# Tuning a nanobody against a Spirochaetota oxidoreductase domain

The target was a pyruvate/ketoisovalerate oxidoreductase catalytic domain-containing protein from Spirochaetota: MESKSVVLCGVGGQGIILASEIISEALFRHGYDVKKNEIHGMSQRGGSVLSFIRFGDKVYSPVVKLGEADIVMGFEELEMLRNVHYLKKDGHAVTTDIKIDPVPVILGSAEYPRDIPATLKKYTKNLCVLDIENALRAIGNVKAINVLVIGYLSHLLPEVKELTWKDAISEMVKPEFREMNLKAFDFGKQLACEFNPQ

The starting binder was a 117-residue nanobody: EVQLVESGGGLVQPGGSLRLSCAASGGITINFNLGWFRQAPGKEREFVAAIHWYFGNPAYADSVKGRFTISADNSKNTAYLQMNSLKPEDTAVYYCAKVDDGDTGDWGQGTLVTVSS

Co-folded model of the target and the binder:
């Protein structure tokens, strides 16, 4: 199998590094060679976070070039927009609808872009925007949103069995949060995007 | 609509510390940002600090950086402003408010902080 790549992007505090670890573990348990790399400042909170995962039968480098990614997963809408240029033509874009205002927007010196999904559609026909407000009401804890997004991702990597995902989640999350995160995975897997899932 | 109620104001000497609280109830959404603002007598209201209710990402005015810390505890539905190394120019009525794309609303009633020897 030729290597595939996933890019995760968002803001510190959203559990992006843990999500990257869970995805990498599931891919490794499935039998792929996996390499990952992360770009973040000294703090995981309040700043941009970017994670790269490359996997396949053999992977020599974690580097993902612009326009090379099979999947870009955005955990925050503006960070998704800033990083969608990693996505290959007609690759899969998955984003939450979470908005975390950057400092200039908070201070009123800039505006948060309107209708980011419409802009993202210019990069790919395979866009999924996850309704997090509704999801949060169902799962009850914002800290499980990252695993919920992985639940949706499982449709895009159908060769990885559901049990493999759940085993990776159970290994990586604290025991007291295991049940909650497994429910979040199930909820994310049930989310329908308006794509036909062919 | 969110309802915000400030508390914790008072009289403190220069160099002292004070912690303000903002209790939040009602329409808290995934995208809720909470801001602290202050208004000294005869002056316009000014930004102090803001934080995303769930994910953090704090922002501060230059005049308070390094001295003030904003936090949120959503299990207690409360945000805090820890104010250290207080100066007389920090004297003001402090308000919490909802912040949405630079716009503010759903203001609390305010709590008075007086820094004086």
């Amino acid at each position: 199998m030729e290597s595939k790549s996933v890019v995760l992007c968002g803001v510190g505090g959203q559990g992006i590094i843990l999500a990257s670890e869970i995805i990498s573990e599931a891919l490794f348990r499935h039998g792929y060679d996996v390499k990952k790399n992360e770009i973040h400042g000294m703090s995981q909170r309040g700043g941009s976070v970017l994670s790269f995962i490359r996997f396949g039968d053999k992977v020599y480098s974690p580097v993902v070039k612009l326009g090379e990614a099979d999947i870009v997963m955005g955990f925050e809408e503006l960070e998704m927009l800033r990083n969608v240029h990693y996505l290959k033509k007609d690759g899969h874009a998955v984003t939450t609808d979470i908005k975390i205002d950057p400092v200039p927007v908070i201070l009123g010196s800039a505006e948060y872009p309107r209708d980011i999904p419409a802009t993202l559609k210019k990069y790919t026909k395979n866009l999924c925007v996850l309704d997090i407000e509704n999801a949060l009401r169902a799962i009850g804890n914002v800290k499980a949103i990252n695993v919920l997004v992985i639940g949706y991702l499982s449709h895009l990597l159908p060769e990885v069995k559901e049990l493999t995902w759940k085993d990776a989640i159970s290994e990586m999350v604290k025991p007291e949060f295991r049940e909650m995160n497994l429910k979040a995975f199930d909820f994310g897997k049930q989310l329908a995007c308006e794509f036909n899932p062919q | 609509e969110v309802q915000l109620v400030e508390s914790g104001g008072g009289l403190v000497q220069p160099g002292g510390s004070l912690r303000l609280s903002c209790a939040a109830s009602g329409g808290i959404t995934i995208n809720f940002n909470l801001g602290w603002f202050r208004q000294a007598p005869g002056k316009e209201r000014e930004f102090v600090a803001a934080i995303h209710w769930y994910f953090g990402n704090p922002a501060y005015a230059d005049s308070v950086k390094g001295r003030f810390t904003i936090s949120a505890d959503n299990s207690k539905n409360t945000a805090y402003l820890q104010m250290n190394s207080l100066k007389p120019e920090d004297t003001a009525v402090y308000y919490c408010a909802k912040v949405d794309d630079g716009d503010t609303g759903d203001w609390g009633q305010g709590t008075l902080v007086t820094v004086s020897s």

The site centred on a target loop, D97 to D101, and the short helix after it, which carries V103, V105, I106 and L107. Nearby lay the target's glycine-rich loop around Q14 and a helical patch including I132, E133, L136 and V142. All three CDRs reached this surface, as did the binder's framework residue F47.

Every structure and outcome here was computed by structure prediction, not measured in a lab. Numbering is sequential along each chain, with no antibody scheme, and changes always name binder residues.

## N31D + F55G

In CDR1, N31 hydrogen-bonded to the backbone of target K99, while F55 in CDR2 lay against target Q14, I98, I100 and V142. Compared with the starting design, the mutant showed a large loss of predicted affinity. It could not be placed reliably on the target. Glycine removes the whole ring and aspartate cannot donate the amide's hydrogen bond, so either could have been responsible.

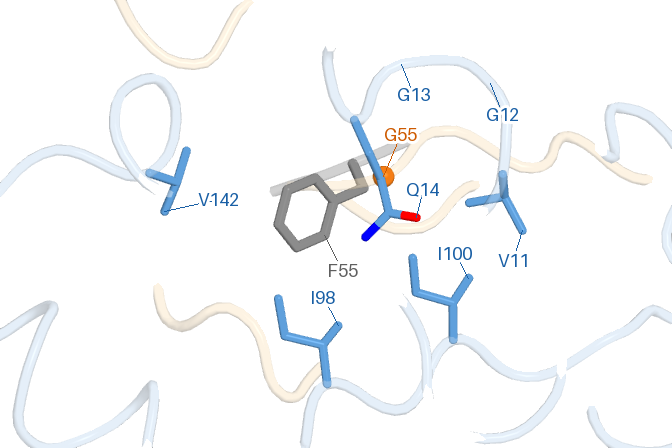
F55G near target Q14, I98, I100 and V142, with the old side chain gray, the new one orange and target residues blue. Only one of the repeated predictions is pictured each time, with dashes for its possible hydrogen bonds; a bond that most other predictions lack is treated as absent in the text.

## I30W + G102F

I30 in CDR1 rested on target I98, I132 and E133, and G102 in CDR3 made a backbone hydrogen bond with target V105. This variant was predicted to bind much worse. W30 additionally reached target D97 and L136, but F102 found no stable partner, and binder N31 and N57 lost their hydrogen bonds. The added bulk may have unseated neighbouring residues.

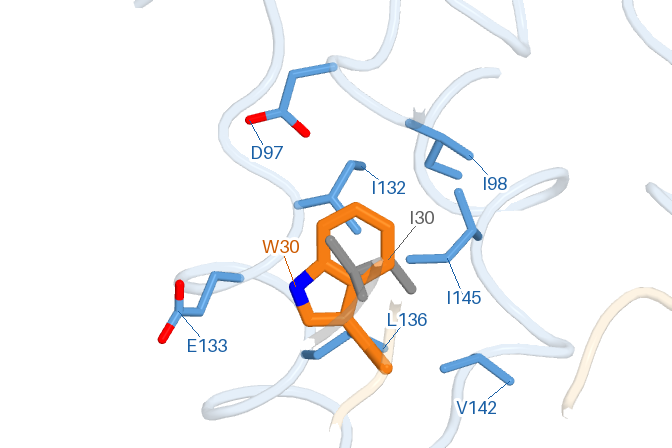
I30W with target D97, I98, I132, E133 and L136.

## N33H + F55Y

N33 in CDR1 only grazed target D101, and F55 sat among target Q14, I98, I100 and V142. Adding these changes was expected to make binding tighter, and the mutant became the running best. H33 packed against target I100 and D101 and hydrogen-bonded to the latter's backbone. Y55 kept the same partners, while binder I30 and Y54 picked up target L136. Histidine plausibly filled space that asparagine had left open, though neither change was tested alone.

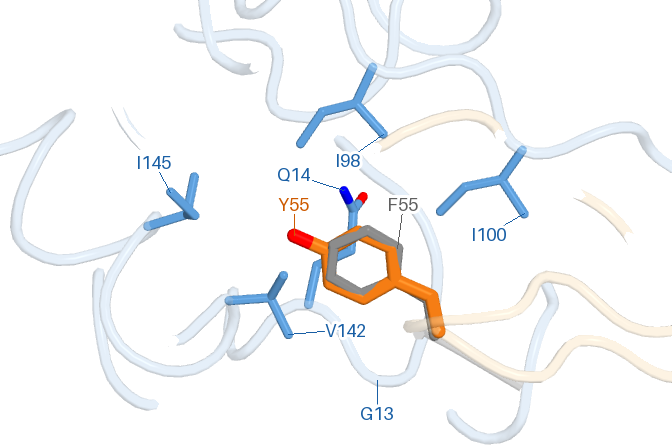
F55Y with target Q14, I98, I100 and V142.

## N31Q + Y54V

N31 now bonded to the backbone of target D97 and K99, and Y54 in CDR2 covered target L136 and V142. The pair pushed predicted binding sharply downward. Q31 preserved the asparagine's contacts, but V54 no longer reached L136, and binder D101 lost two hydrogen bonds. Valine was probably too short to span the patch, although the longer glutamine may also have shifted the fit.

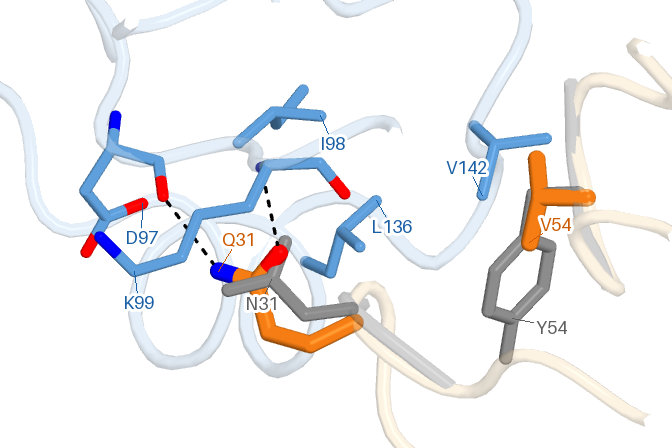
N31Q and Y54V with target D97, I98, K99, L136 and V142.

## A50T + Y54L + G102S

A50 in CDR2 brushed target I106, G102 brushed target V105, and Y54 lay across target L136 and V142. Following these changes, the modelled binder bound far more weakly. T50 packed against I106, but binder A59 lost target V103 and I106, as though displaced. L54, like valine, kept only V142, and S102 made no lasting contact.

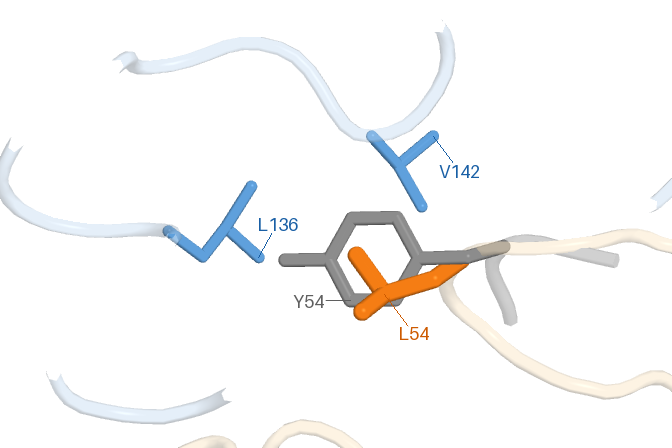
Y54L beside target L136 and V142.

## I30L + Y54R + Y55D

These three residues together covered the hydrophobic surface formed by target I98, I100, I132, L136 and V142. The substitutions greatly reduced predicted affinity. The binder adopted a different pose, with L30 disengaged, R54 meeting target E25 and F28, and D55 bonding to the backbone of target K36. Burying two charges on the original patch would likely have been costly.

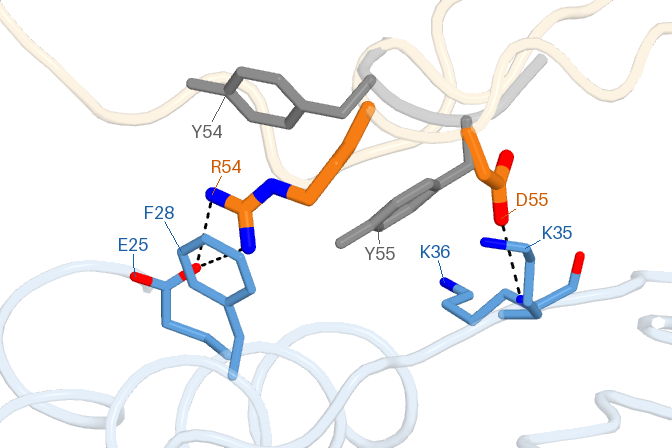
Y55D and Y54R with target E25, F28, K35 and K36, the old binder laid onto the new pose.

## D100I + D101T + D103R

Of these CDR3 aspartates, D100 skimmed target D101 and D103 had no regular partner. The binder's D101 hydrogen-bonded to target D101 and Y112 and packed against the latter. Against the running best, the mutant showed a gain in predicted affinity, and it was carried forward.

T101 kept the backbone bond to target D101 and the packing on Y112, and binder G102 added a backbone bond to target D101. I100 made little contact, and R103 lay near the like-charged target R114. Removing three negative charges from a loop facing an aspartate may have relieved repulsion, but the individual contributions remained unknown.

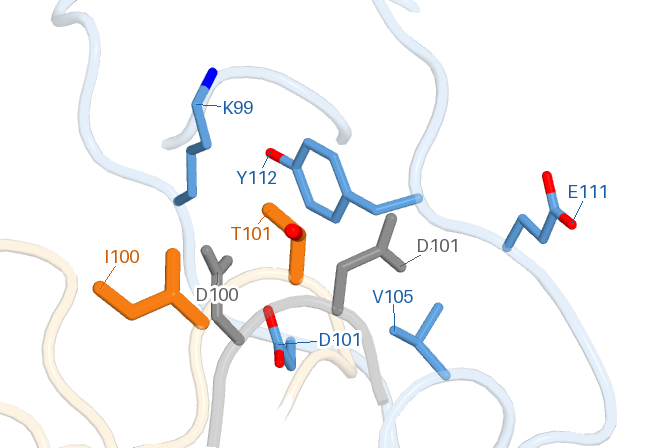
D101T and D100I with target K99, D101, V105 and Y112.

## H33D + R103H

H33 lay against target I100 and D101, and R103 sat near target R114. This variant was predicted to bind worse. D33 formed a salt bridge with target R45 and kept the backbone hydrogen bond, but it gave up the ring's packing and put a negative charge beside target D101. Those costs may have outweighed the salt bridge. H103 had no consistent contact.

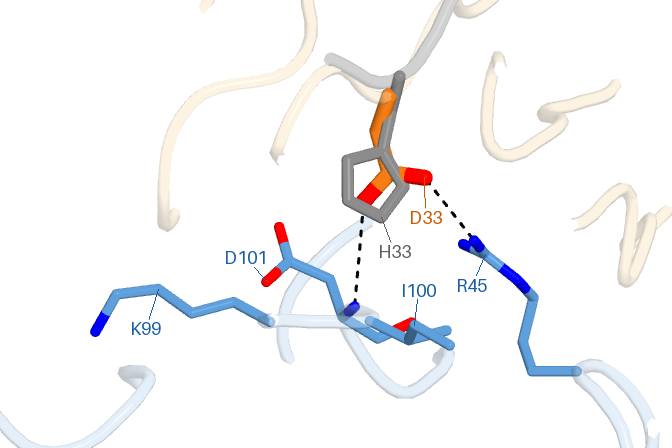
H33D with target R45, I100 and D101.

## H33D + R103W

The same H33, packed on target I100 and D101, was replaced again, along with R103 near target R114. These changes were expected to make binding much weaker. D33 behaved as before, W103 found no partner, and binder I30 slipped off target I98. Only position 103 distinguished this mutant from the previous one, so tryptophan seemed less suitable there than histidine, though it made no contact that would explain why.

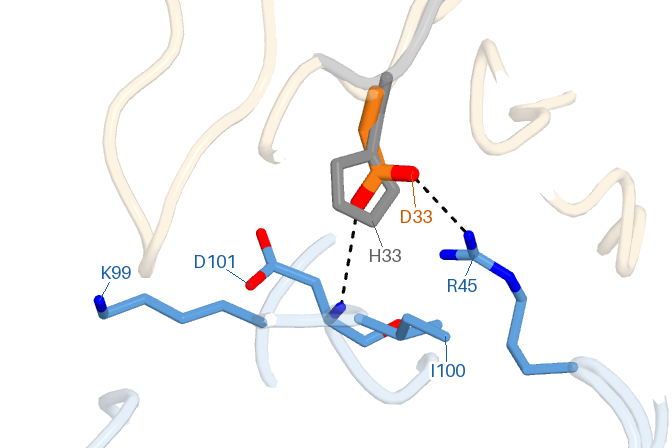
H33D with target R45, K99, I100 and D101.

## I30R + H52R + N57D

I30 touched target I98, I132 and E133. In CDR2, H52 and N57 both leaned on target I100, with N57 also against target G46. The trio drove predicted binding steeply downward, leaving no trustworthy pose. Three charges where neutral residues had met largely nonpolar surface were probably too expensive to bury.

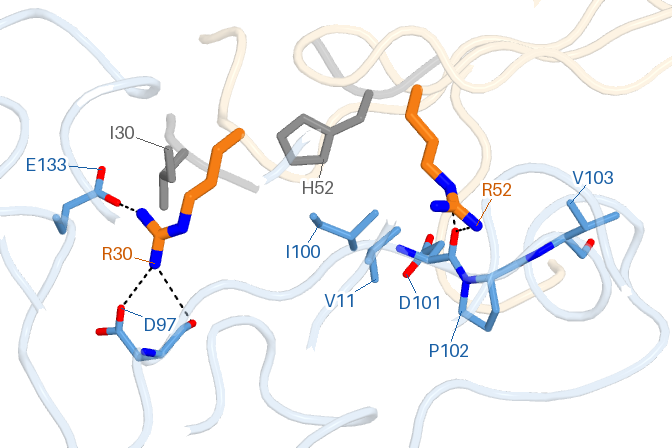
I30R and H52R with target D97, I100, D101 and E133.

## P58T + V99I

P58 in CDR2 had no steady hold on the target, and V99 in CDR3 just reached target D101. Following these changes, the binder was predicted to bind more strongly, and it became the running best. I99 packed against target I106, T58 grazed target V103, and binder H52 gained a hydrogen bond to the backbone of target K99. Isoleucine's extra carbon may have closed a small gap, or losing the proline may have let CDR2 settle.

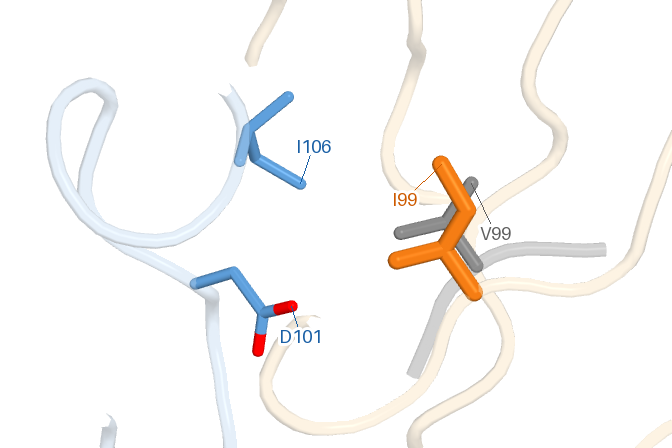
V99I with target D101 and I106.

## Y55W + N57R

Y55 contacted target Q14, I98, I100 and V142, while N57 touched target I100 and bonded to the backbone of target G12. The substitutions reduced predicted affinity. W55 kept the same partners, and R57 made new hydrogen bonds to the backbone of target R45, G46, I100 and D101. However, binder T29 lost target E133, and binder N31 lost target I98. The larger side chains may have gained contacts at the expense of CDR1's fit.

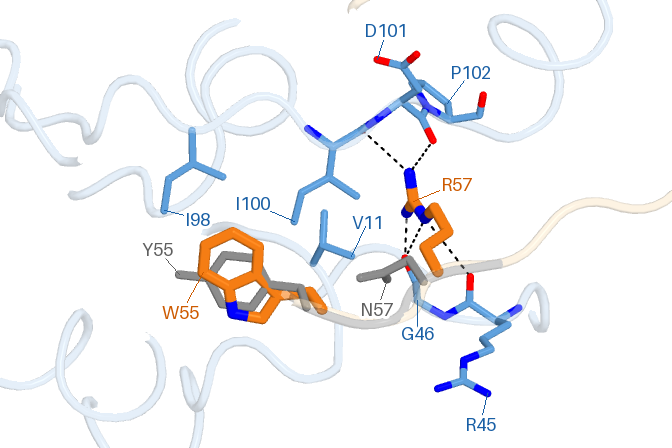
Y55W and N57R with target V11, R45, G46, I98, I100 and D101.

## Y55L + N57L

The same two residues, flanking target I100, were next replaced with leucines. Relative to the running best, this mutant lost predicted affinity. L55 no longer reached target Q14 or I98, L57 could not make the bond to target G12, and binder H52 lost its bond to target K99. Hydrophobicity alone was apparently no substitute for a broad ring and a polar amide.

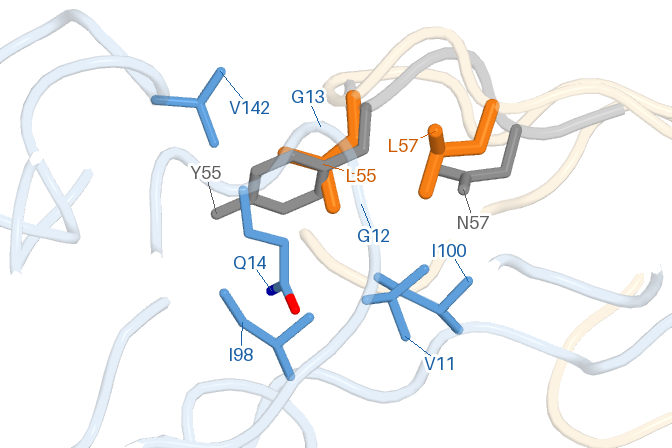
Y55L and N57L with target G12, Q14, I98, I100 and V142.

## Y54D + T101W

Y54 covered target L136 and V142, and T101 lay against target K99 and Y112. This variant was predicted to bind far worse. W101 retained the threonine's contacts, but D54 hardly engaged its hydrophobic neighbours, and binder I30 and H33 each lost a hydrogen bond. A short carboxylate seemed ill suited to that patch, though the tryptophan's bulk could also have contributed.

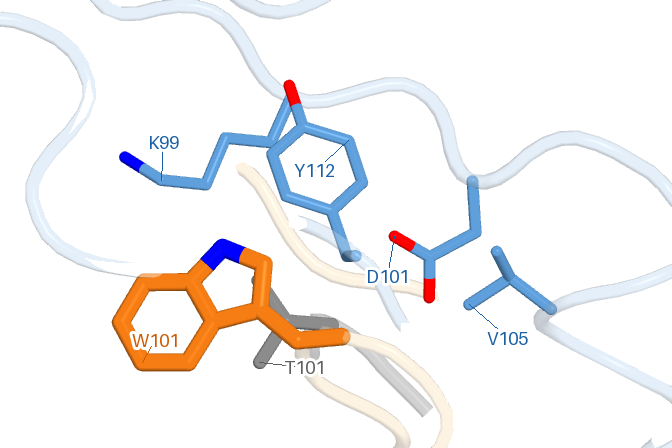
T101W with target K99, D101, V105 and Y112.

## I30T + Y54M + I99T

I30 rested on target I132, E133 and L136, Y54 on target L136 and V142, and I99 on target I106. Together the changes were expected to weaken binding. T30 traded its packing for another hydrogen bond to E133, while M54 kept both partners and added target I98 and I132. T99 lost I106, as did binder A50. The two threonines may have surrendered more hydrophobic contact than methionine supplied.

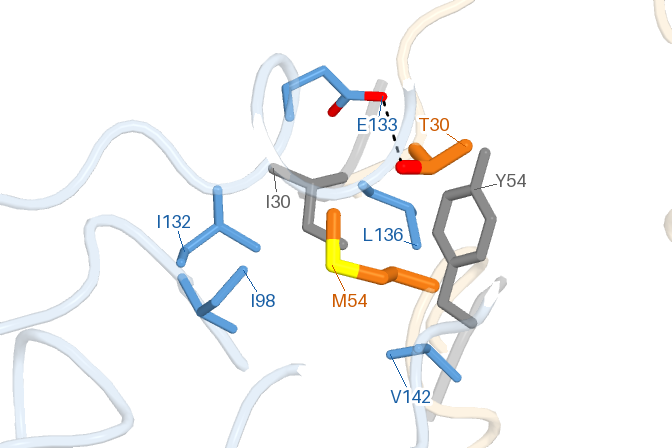
I30T and Y54M with target I98, I132, E133, L136 and V142.

## H52W + N57V

H52 and N57 both touched target I100 and bonded to the target backbone, at K99 and G12 respectively. The pair pushed predicted binding far downward, and both bonds disappeared. W52 extended to target D101 and I106, V57 made only glancing contact, and binder A50 and A59 came off the target helix. The indole may have acted as a wedge.

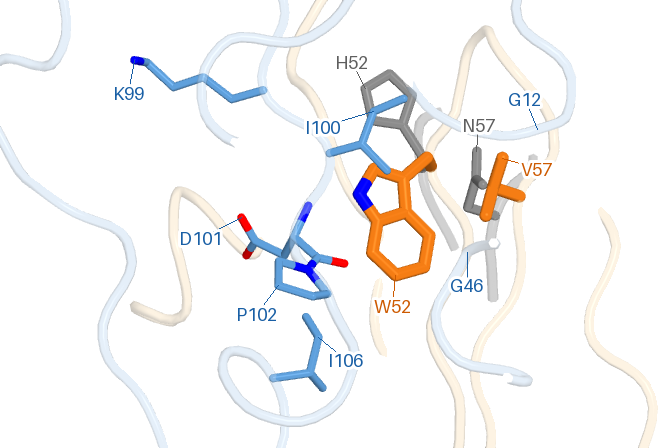
H52W and N57V with target G12, G46, K99, I100, D101 and I106.

## H33R + A59V

H33 packed against target I100 and D101, and A59 in CDR2 against target V103 and I106. Following these changes, modelled binding was much weaker. R33 formed a salt bridge with target D101 but lost the histidine's packing and backbone bond, and binder T101 lost its own bond to that residue. V59 kept the alanine's partners. As with aspartate, a salt bridge apparently could not replace the ring's fit, although valine may have added crowding.

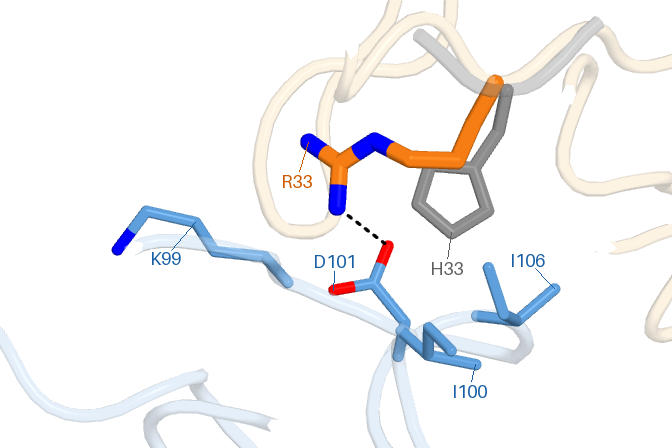
H33R with target K99, I100, D101 and I106.

## G102T + R103Y

G102 made a backbone hydrogen bond to target D101, and R103 lay near target R114. The substitutions reduced predicted affinity, and neither new residue held a contact. Glycine may permit a backbone conformation that other residues resist, which would also fit the phenylalanine and serine mutants, though none isolated this position.

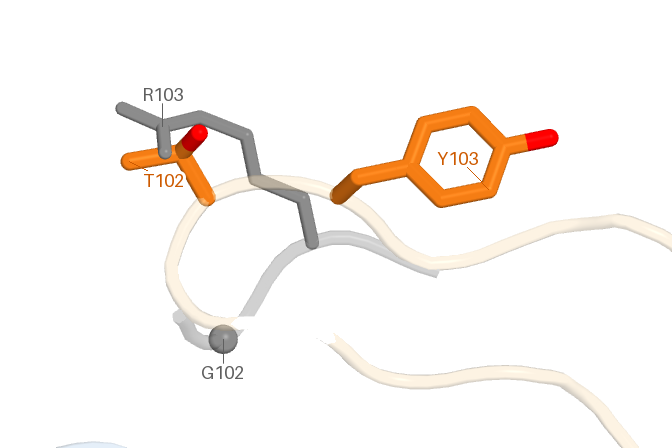
G102T and R103Y, with the old binder laid onto the new pose and no target residue close enough to draw.

## The best design and what the target wants

The best design carried N33H + F55Y + P58T + V99I + D100I + D101T + D103R. It had a confidently modelled interface and was predicted to bind far better than the start.

Its sequence was: EVQLVESGGGLVQPGGSLRLSCAASGGITINFHLGWFRQAPGKEREFVAAIHWYYGNTAYADSVKGRFTISADNSKNTAYLQMNSLKPEDTAVYYCAKIITGRTGDWGQGTLVTVSS

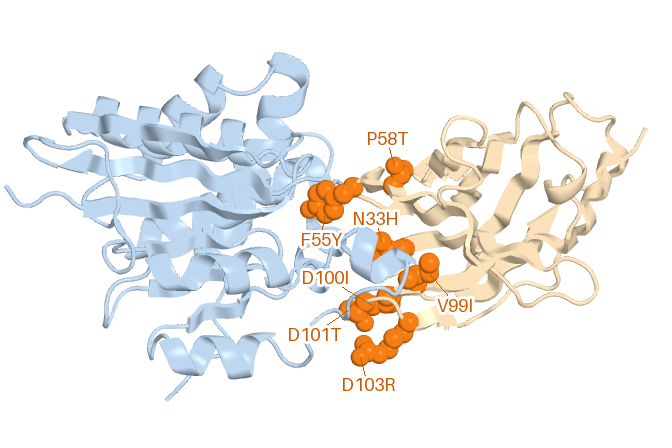
The whole final complex, with the target pale blue, the binder pale orange and side chains that differ from the start as orange spheres.

Because changes always came in groups, the preferences at single positions are inferences. The predictions favor neutral, compact polar residues along the target's D97 to D101 loop: binder N31, H33 and H52 to bond to its backbone, with N57 beside them reaching target G12. In CDR3, they favor T101 and a flexible G102 against target D101, in place of an aspartate-rich stretch.

On either side, they favor closely fitted hydrophobic packing. Binder I30 and the aromatic rings of Y54 and Y55 covered the surface formed by target I98, I100, I132, L136 and V142. Binder F47, I99 and the small A50 and A59 met the helix around target I106.

The predictions argue against putting charges on those hydrophobic patches, shortening the side chains at binder positions 54 and 55, and adding bulk at 30, 52 or 102. They also disfavor trading H33 for a salt bridge. Extra contacts repeatedly accompanied weaker predicted binding when existing ones were lost, so the changes to favor are modest ones that leave the neighbouring residues seated.